# Designing a nanobody against a YlxR family protein

The target, a YlxR family protein from Chloroflexota: MGLKTVRKTQGNRPKHVPQRTCIACRQVAGKRALVRLVRTEQGVEVDPTGKRSGRGAYLHPYQECWQAALRSNRLEQALRTRISEANRQQLAAYMATLPLNAAADQAADEHHEVKSTAETHVSHPRP

The starting nanobody, numbered sequentially rather than by an antibody scheme: EVQLVESGGGLVQAGGSLRLSCVASGITLSGSTNAWYRQPPGNERDWVATIYGSYKEYADSVKGRFTVSRDNAKNTLYLQMNSLEPEDTATYYCWDFKEDIWGQGTLVTVSS

Co-folded model of the target and the binder:
Amino acid sequence: MGLKTVRKTQGNRPKHVPQRTCIACRQVAGKRALVRLVRTEQGVEVDPTGKRSGRGAYLHPYQECWQAALRSNRLEQALRTRISEANRQQLAAYMATLPLNAAADQAADEHHEVKSTAETHVSHPRP
Amino acid sequence: EVQLVESGGGLVQAGGSLRLSCVASGITLSGSTNAWYRQPPGNERDWVATIYGSYKEYADSVKGRFTVSRDNAKNTLYLQMNSLEPEDTATYYCWDFKEDIWGQGTLVTVSS
């Protein structure tokens, strides 16, 4: 019996943020760090709340990820639908408003921290 | 050859106006999404305005002051900039989605 109680010990459980994969760069991120696109009867649309019904796909909010998706068939494959040229242009109009990449986002949007100094120099793998 | 060439930049006093032009050659702008961006000195390139057909959208910082338009007969994208402020100082670039190309930019300097 135990106290596996109703809300499953909500107070103690860490908040679980669903993970999703960006279809362009294939990196995993929390769902709220990605933009959802959803298949609708009118075509593919941005789903700002993430709550619209239908098949969805996720992209980082950077132009470099969107460029990769829009210039390939990845979005069509993920959503199992064709994307008309007009629909592709509409999505490009949304893409135009996004930062070019993560570095540009950090510079323009102070919510990212980043200042890490070091970073980056080489977070590459070692043999 | 496919290219975009911006012009119309220069030095202007605050409160003034400028009209930027972006002439496309080797591609047709109608039917594509085009945009203006700007890069302030020492900063990243920021979106300014987008046009696709009759759809137009603007960054909050320029709404009401800037107008994007396109003359398909001249294959030219325009940015009319009114009520300029010193923070509008930047190099302005035009962009075409279909060919994913940028112009080389035109410098706008707004002095107080």
């Amino acid at each position: 019996m135990g106290l596996k109680t109703v809300r499953k010990t909500q107070g103690n459980r860490p908040k679980h943020v669903p993970q999703r994969t960006c279809i362009a760069c294939r990196q995993v991120a929390g769902k709220r760090a990605l933009v959802r696109l959803v298949r609708t009867e009118q075509g593919v649309e941005v789903d700002p709340t993430g709550k619209r019904s239908g098949r969805g796909a996720y992209l980082h909010p950077y132009q470099e990820c969107w460029q990769a998706a829009l210039r390939s068939n990845r979005l069509e494959q993920a959503l199992r639908t064709r994307i008309s040229e007009a629909n592709r242009q509409q999505l490009a109009a949304y893409m135009a408003t996004l930062p070019l990449n993560a570095a540009a986002d950090q510079a323009a949007d102070e919510h990212h921290e980043v200042k890490s100094t070091a970073e980056t120099h080489v977070s590459h793998p070692r043999p | 050859e496919v290219q975009l060439v911006e012009s119309g930049g220069g030095l202007v006093q605050a409160g003034g106006s400028l009209r930027l032009s972006c002439v496309a050659s080797g591609i047709t702008l109608s039917g594509s999404t085009n945009a203006w961006y700007r890069q302030p000195p020492g900063n990243e390139r920021d979106w300014v305005a987008t046009i696709y057909g009759s759809y137009k959208e603007y960054a909050d910082s320029v709404k009401g002051r800037f107008t994007v338009s396109r003359d398909n007969a001249k294959n030219t994208l325009y940015l009319q900039m009114n009520s300029l402020e010193p923070e509008d100082t930047a190099t302005y670039y035009c962009w075409d989605f279909k060919e994913d190309i940028w112009g080389q930019g035109t410098l706008v300097t707004v002095s107080s």

All structures and binding outcomes here are computed predictions, and none has been tested by experiment.

## Candidate 1

Introduced into the starting binder, our first template, Thr50 to Asn, Tyr52 to Phe and Trp95 to Phe are a major setback for predicted binding. In the template, CDR2 residues Thr50 and Tyr52 rest on a target helix, the former at Ala93 and the latter at Gln89 and Gln90. Trp95 in CDR3 lies against the target's Met95. The candidate has no reliable placement, so we cannot tell which mutation matters.

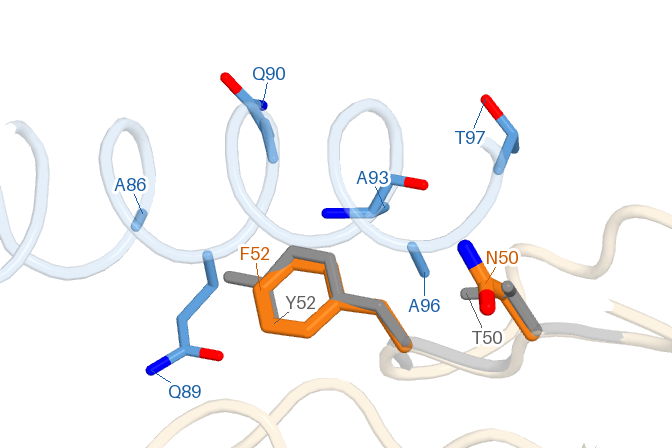
Tyr52 to Phe and Thr50 to Asn near target Gln89, Gln90 and Ala93, with old side chains gray, new ones orange and target residues blue. Each close-up shows one of several predicted models, with close polar atoms joined by dashes; the description keeps to bonds found in a majority of the models.

## Candidate 2

Taken together, Ser32 to Asn and Trp95 to His appear to strongly disfavor modelled binding. Ser32 in CDR1 only grazes the target's Gln89, while Trp95 offers a broad ring to the target's Met95. No trustworthy complex emerges. The smaller, more polar histidine may cover methionine poorly, though its effect is not isolated.

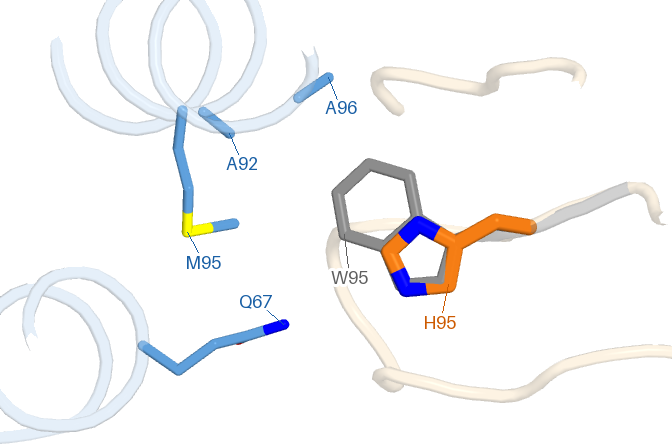
Trp95 to His near target Ala92, Met95 and Ala96.

## Candidate 3

For Thr33 to Ser, Phe97 to His and Lys98 to Gln, the predicted change in binding is a large decrease. Thr33 in CDR1 hydrogen-bonds to the target's Gln89 through both side chain and backbone, and sits against Ala92 and Ala93. Phe97 in CDR3 nestles among the target's Leu70, Arg71, Gln89, Ala92 and Met95, and both it and Lys98 make backbone hydrogen bonds to Arg71.

The candidate cannot be docked with confidence. Losing threonine's methyl group and making the ring polar may weaken the nonpolar packing.

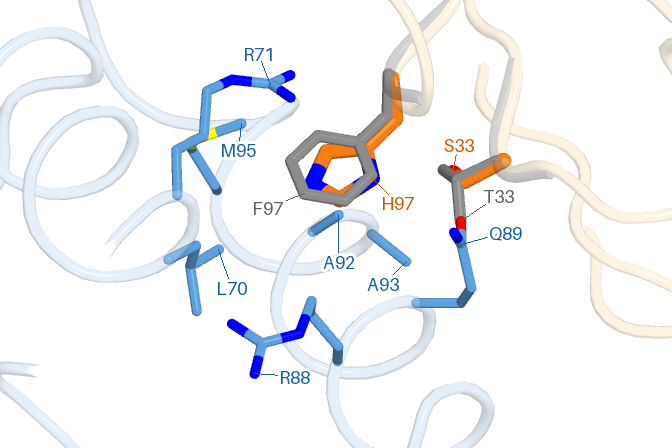
Phe97 to His and Thr33 to Ser near target Leu70, Arg71, Gln89 and Ala92.

## Candidate 4

The variant with Thr50 to Arg and Tyr52 to Leu is predicted to bind much less avidly than the template. Its position on the target is unresolved. Thr50 normally faces the target's small, nonpolar Ala93, plausibly an awkward place for a long, charged arginine. Leucine also lacks the flat ring that Tyr52 lays against the target's glutamines.

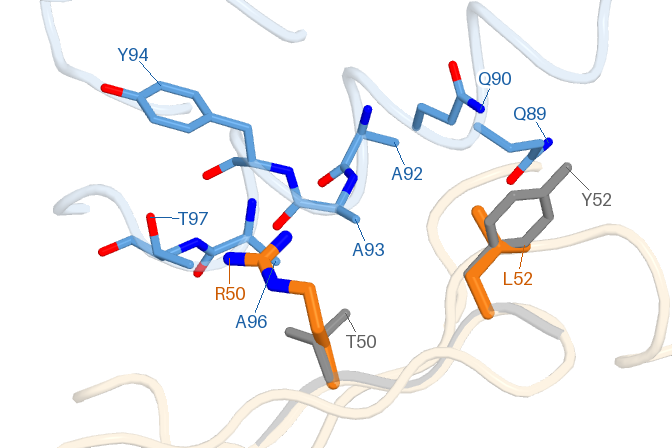
Tyr52 to Leu and Thr50 to Arg near target Gln89, Gln90 and Ala93.

## Candidate 5

With Gly31 to Leu, Thr33 to Met and Thr50 to Phe, predicted affinity falls sharply. Leu31, like the glycine, only brushes the target's Gln89. Met33 keeps the backbone hydrogen bond to Gln89 and the packing on the target's Ala92 and Ala93, but loses threonine's other hydrogen bonding. Phe50 still meets Ala93.

The binder shifts, its Ser32 gaining a hydrogen bond to Gln89 and its Tyr55 leaving Ala93. Bulkier side chains may be displacing it from the helix.

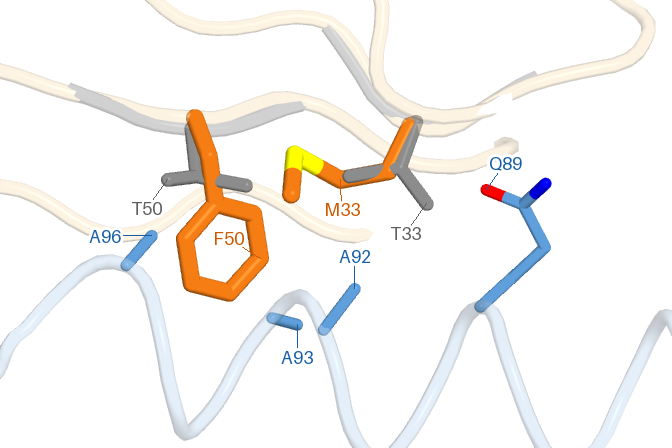
Thr33 to Met and Thr50 to Phe near target Gln89, Ala92 and Ala93.

## Candidate 6

Introduced into the template, Thr33 to Leu, Thr50 to Val and Tyr52 to His are predicted to be a severe setback. The model finds no dependable binding mode. Both threonines give up their hydroxyls, but only Thr33 hydrogen-bonds to the target, which makes it the likelier suspect. A smaller ring at binder position 52 could also contribute.

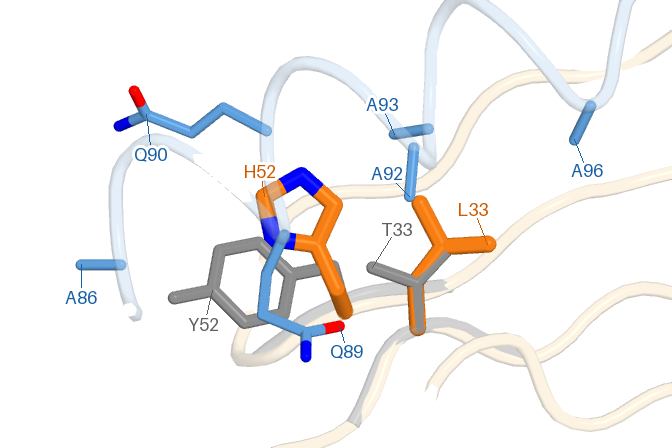
Thr33 to Leu and Tyr52 to His near target Gln89, Gln90 and Ala93.

## Candidate 7

As a pair, Ala35 to Gly and Phe97 to Tyr appear to weigh heavily against modelled binding. Ala35 in CDR1 lightly touches the target's Ala96, whereas glycine makes no lasting contact. The binder moves, and Tyr97 retains phenylalanine's contacts except that with the target's Leu70. The added hydroxyl may fit poorly in this largely nonpolar site, or glycine may loosen the binder's fold.

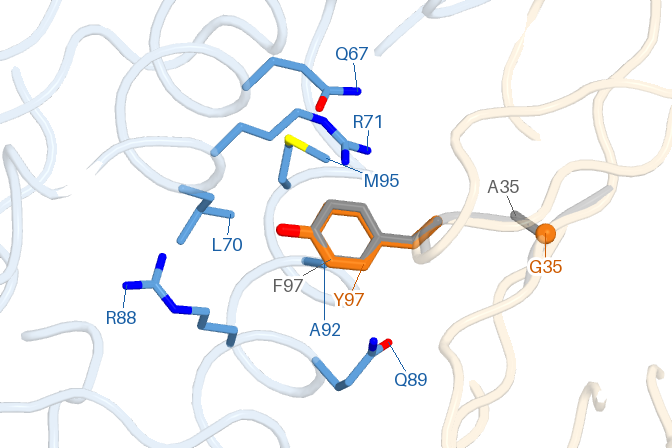
Phe97 to Tyr and Ala35 to Gly, with target Leu70, Arg71, Ala92 and Met95.

## Candidate 8

For Ala35 to Arg, Tyr52 to Leu and Asp100 to Glu, the computed change in binding is a steep decrease. Asp100 in CDR3 hydrogen-bonds to the target's Gln67 and leans on Arg71. Glutamate keeps the charge but lengthens the reach, while arginine at position 35 brings bulk and charge close to the target's Ala96. The binder's ring at 52 also goes, and without a credible complex we cannot separate these effects.

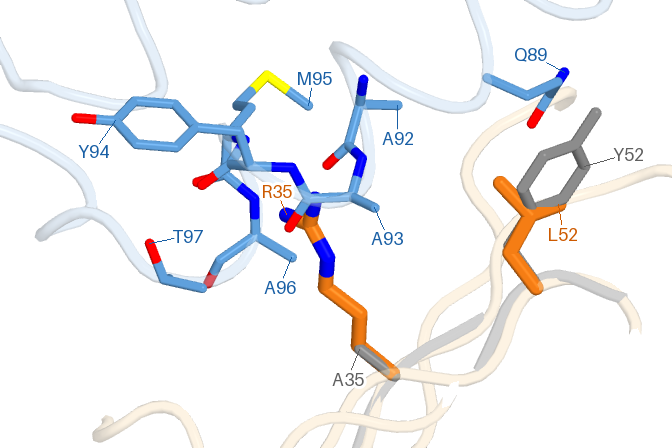
Tyr52 to Leu and Ala35 to Arg near target Gln89, Ala93 and Ala96.

## Candidate 9

The Tyr52 to Gln and Asp100 to Tyr variant is expected to bind far less avidly than the template. Its docking is uncertain. A flexible glutamine may replace tyrosine's flat packing surface poorly, and a large ring at binder position 100 may not fit where aspartate meets the target's Gln67 and Arg71.

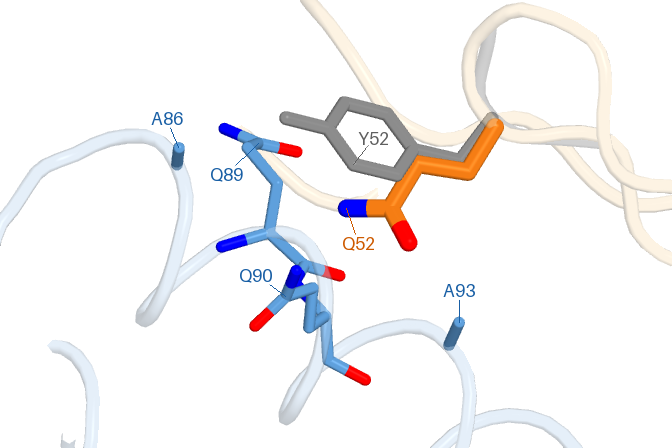
Tyr52 to Gln near target Ala86, Gln89, Gln90 and Ala93.

## Candidate 10

With Thr33 to Pro, Tyr52 to Phe and Phe97 to Leu, modelled affinity drops steeply. No well-defined complex results. Proline has neither the hydroxyl nor the backbone NH of Thr33, which probably disrupts hydrogen bonding to the target's Gln89. Leucine may also underfill the space that Phe97 occupies, while Phe52 at least preserves a ring.

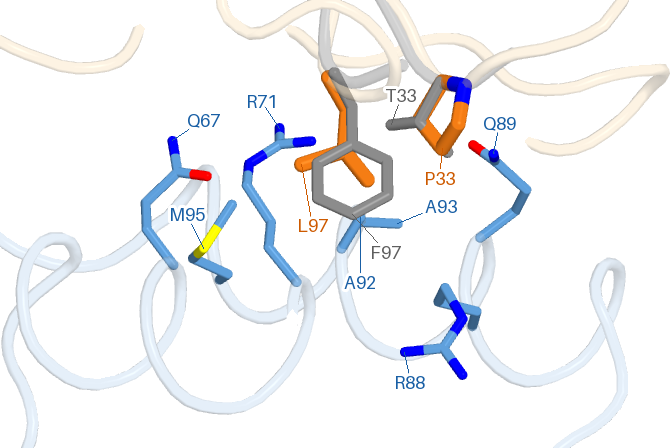
Phe97 to Leu and Thr33 to Pro near target Arg71, Gln89, Ala92 and Met95.

## Candidate 11

Introduced together, Thr33 to Leu, Phe97 to Leu and Asp100 to Glu deal a heavy blow to predicted binding. The binder again lacks a convincing placement. Leucine can supply neither threonine's hydroxyl for the target's Gln89 nor phenylalanine's broad face for Leu70 and Met95, so hydrophobicity alone seems insufficient. The share due to glutamate is unknown.

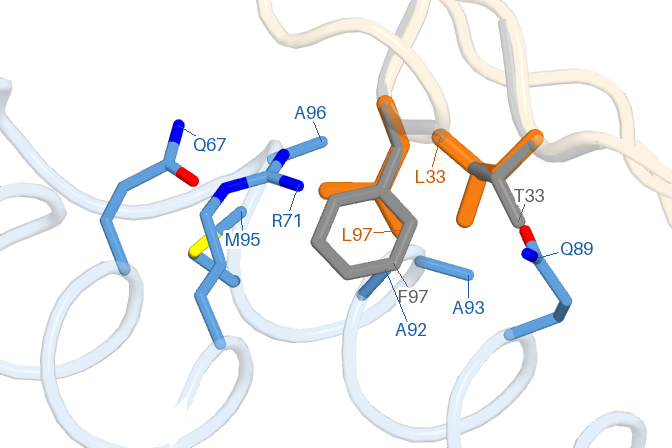
Phe97 to Leu and Thr33 to Leu near target Arg71, Gln89, Ala92 and Met95.

## Candidate 12

Taken together, Gly31 to Asp and Tyr52 to Ala appear to disfavor modelled binding. Asp31 gains a backbone hydrogen bond to the target's Gln89, but Ala52 abandons Gln89 and Gln90 and merely skims Ala93. The binder's Thr33 also loses much of its hydrogen bonding to Gln89, and Phe97 no longer rests against it. The new bond seems a poor exchange for this network.

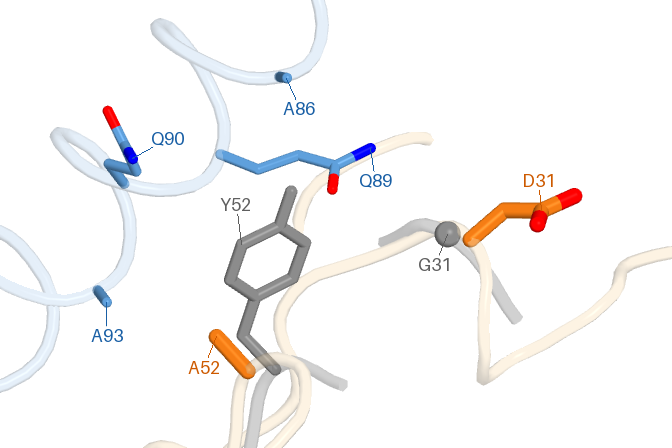
Tyr52 to Ala and Gly31 to Asp near target Gln89, Gln90 and Ala93.

## Candidate 13

For Lys56 to Leu and Asp100 to Asn, the predicted change in binding is an increase. Position 56 in CDR2 has no persistent target contact before or after. Asn100 keeps aspartate's hydrogen bond to the target's Gln67 and its packing on Arg71, so a negative charge is apparently unnecessary here.

The binder settles differently, but the mutated residues' contacts do not explain the gain, and neither mutation can take sole credit. This candidate becomes the template.

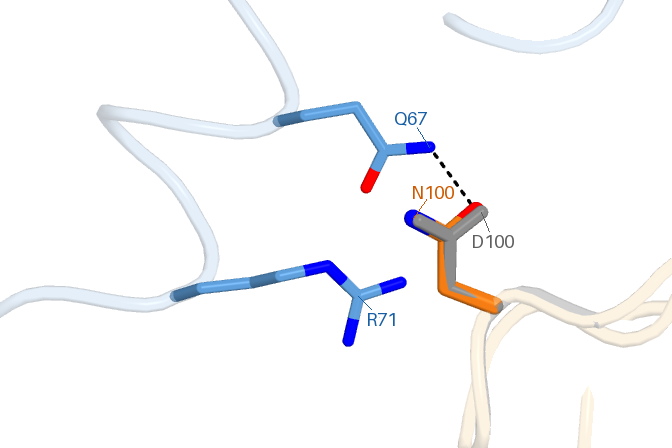
Asp100 to Asn near target Gln67 and Arg71.

## Candidate 14

The variant with Gly31 to Met and Ser32 to Asp is predicted to bind less avidly than the new template. Met31 remains marginal to the target's Gln89, while Asp32 turns serine's glancing contact into a hydrogen bond. The binder shifts, and its Phe97 also reaches the target's Arg88. These gains leave the decline unexplained: added contacts need not make a better interface.

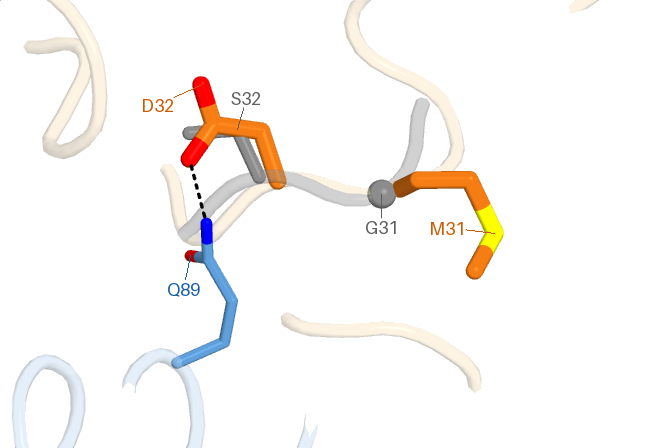
Ser32 to Asp and Gly31 to Met near target Gln89.

## Candidate 15

With Phe97 to Leu and Asn100 to Asp, computed affinity falls a long way. The binder's orientation becomes unreliable. Aspartate at 100 is compatible with a defined complex in the starting design, so suspicion rests mainly on losing the ring among the target's Leu70, Ala92 and Met95, although the reversion may add to the cost.

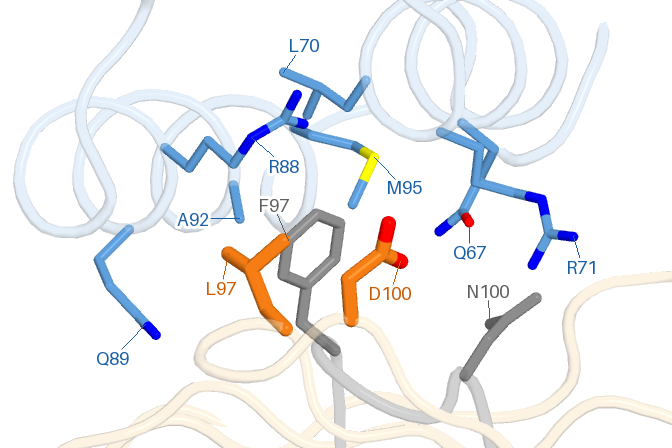
Phe97 to Leu and Asn100 to Asp near target Gln67, Leu70, Arg71 and Met95.

## Candidate 16

Introduced into the template, Gly31 to Thr, Ser32 to Pro and Tyr52 to Phe set predicted binding back substantially. In this template, Tyr52 also hydrogen-bonds to the backbone of the target's Ala86. Phe52 keeps the packing on Gln89 and Gln90 but cannot form that bond. Thr31 drifts out of contact, Pro32 stays at the fringe of Gln89, and the binder shifts. Proline may also distort CDR1 just before Thr33.

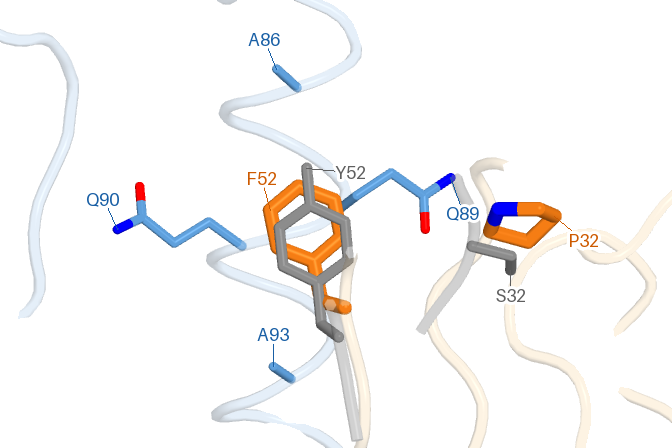
Tyr52 to Phe and Ser32 to Pro near target Ala86, Gln89 and Gln90.

## Candidate 17

In combination, Tyr55 to Asn and Phe97 to Arg appear highly unfavorable to modelled binding. No secure docking is found. Tyr55 in CDR2 normally lies against the target's Ala93. The likelier problem is Arg97, which would bring positive charge into a largely nonpolar site beside the target's own Arg71.

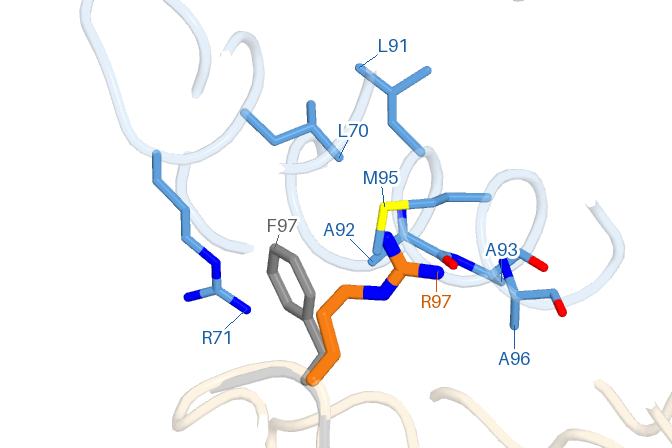
Phe97 to Arg near target Leu70, Arg71, Ala92 and Met95.

## Candidate 18

For Gly53 to Glu, Tyr55 to Leu and Lys98 to Ser, the computed change in binding is an increase. Position 53 in CDR2 stays clear of the target, and Leu55 touches Ala93 more faintly than tyrosine does. Ser98 trades lysine's backbone hydrogen bond to the target's Arg71 for a hydrogen bond to Gln89.

The binder shifts and its Tyr52 loses the bond to the target's Ala86, which therefore seems dispensable. The new link to Gln89 may help, as may removing positive charge near Arg71, but neither is isolated. All three mutations are carried forward.

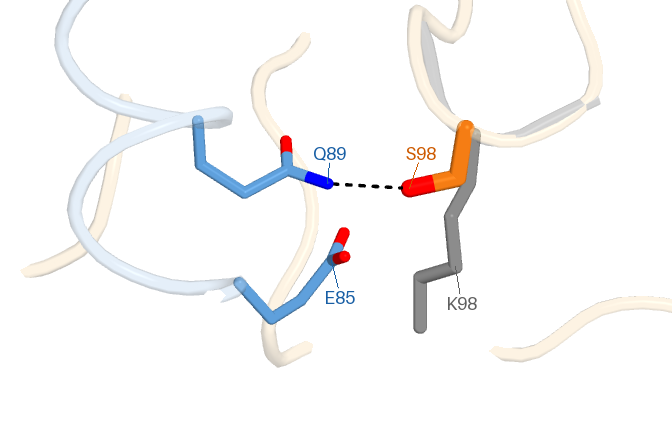
Lys98 to Ser near target Glu85 and Gln89.

## What the target wants from a binder

The best design is candidate 18, which carries Gly53 to Glu, Tyr55 to Leu, Lys56 to Leu, Lys98 to Ser and Asp100 to Asn. Its interface is confidently modelled, and it is predicted to bind far better than the starting nanobody.

Final sequence: EVQLVESGGGLVQAGGSLRLSCVASGITLSGSTNAWYRQPPGNERDWVATIYESLLEYADSVKGRFTVSRDNAKNTLYLQMNSLEPEDTATYYCWDFSENIWGQGTLVTVSS

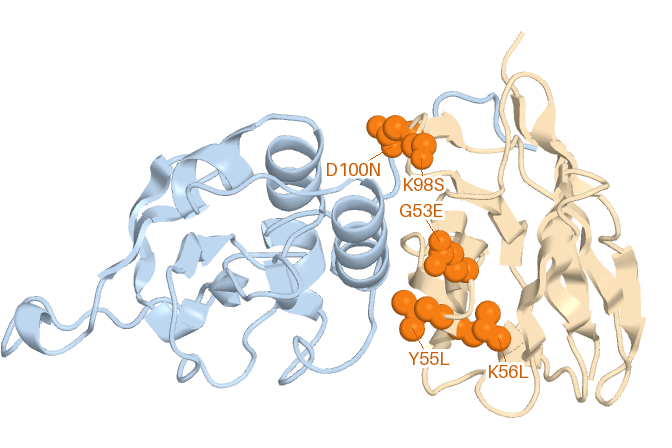
The final complex, with the target pale blue, the binder pale orange and side chains that differ from the start as orange spheres.

The predictions favor a binder that hydrogen-bonds to the target's Gln89 and covers the nonpolar helical surface beside it. On the binder, that means a small hydroxyl-bearing threonine at 33, a compact residue at 50 over target Ala93, and tyrosine at 52 against target Gln89 and Gln90. It also means large aromatics in CDR3: Trp95 on target Met95, and Phe97 reaching between target Leu70 and Ala92. Framework residues Tyr37 and Trp47, never varied, cover target Ala96, with Tyr37 also hydrogen-bonding to target Gln63.

At the edge, the predictions favor small, neutral polar side chains, with Ser98 bonding to target Gln89 and Asn100 resting on target Arg71, though no longer bonded to Gln67. Binder positions 53, 55 and 56 accept change and make little contact.

The predictions argue against replacing Thr33, Tyr52, Trp95 or Phe97, placing bulk or charge at binder positions 35 and 50, and remodelling positions 31 and 32 for extra contacts. Because every candidate combines mutations, these preferences are inferences from recurring patterns.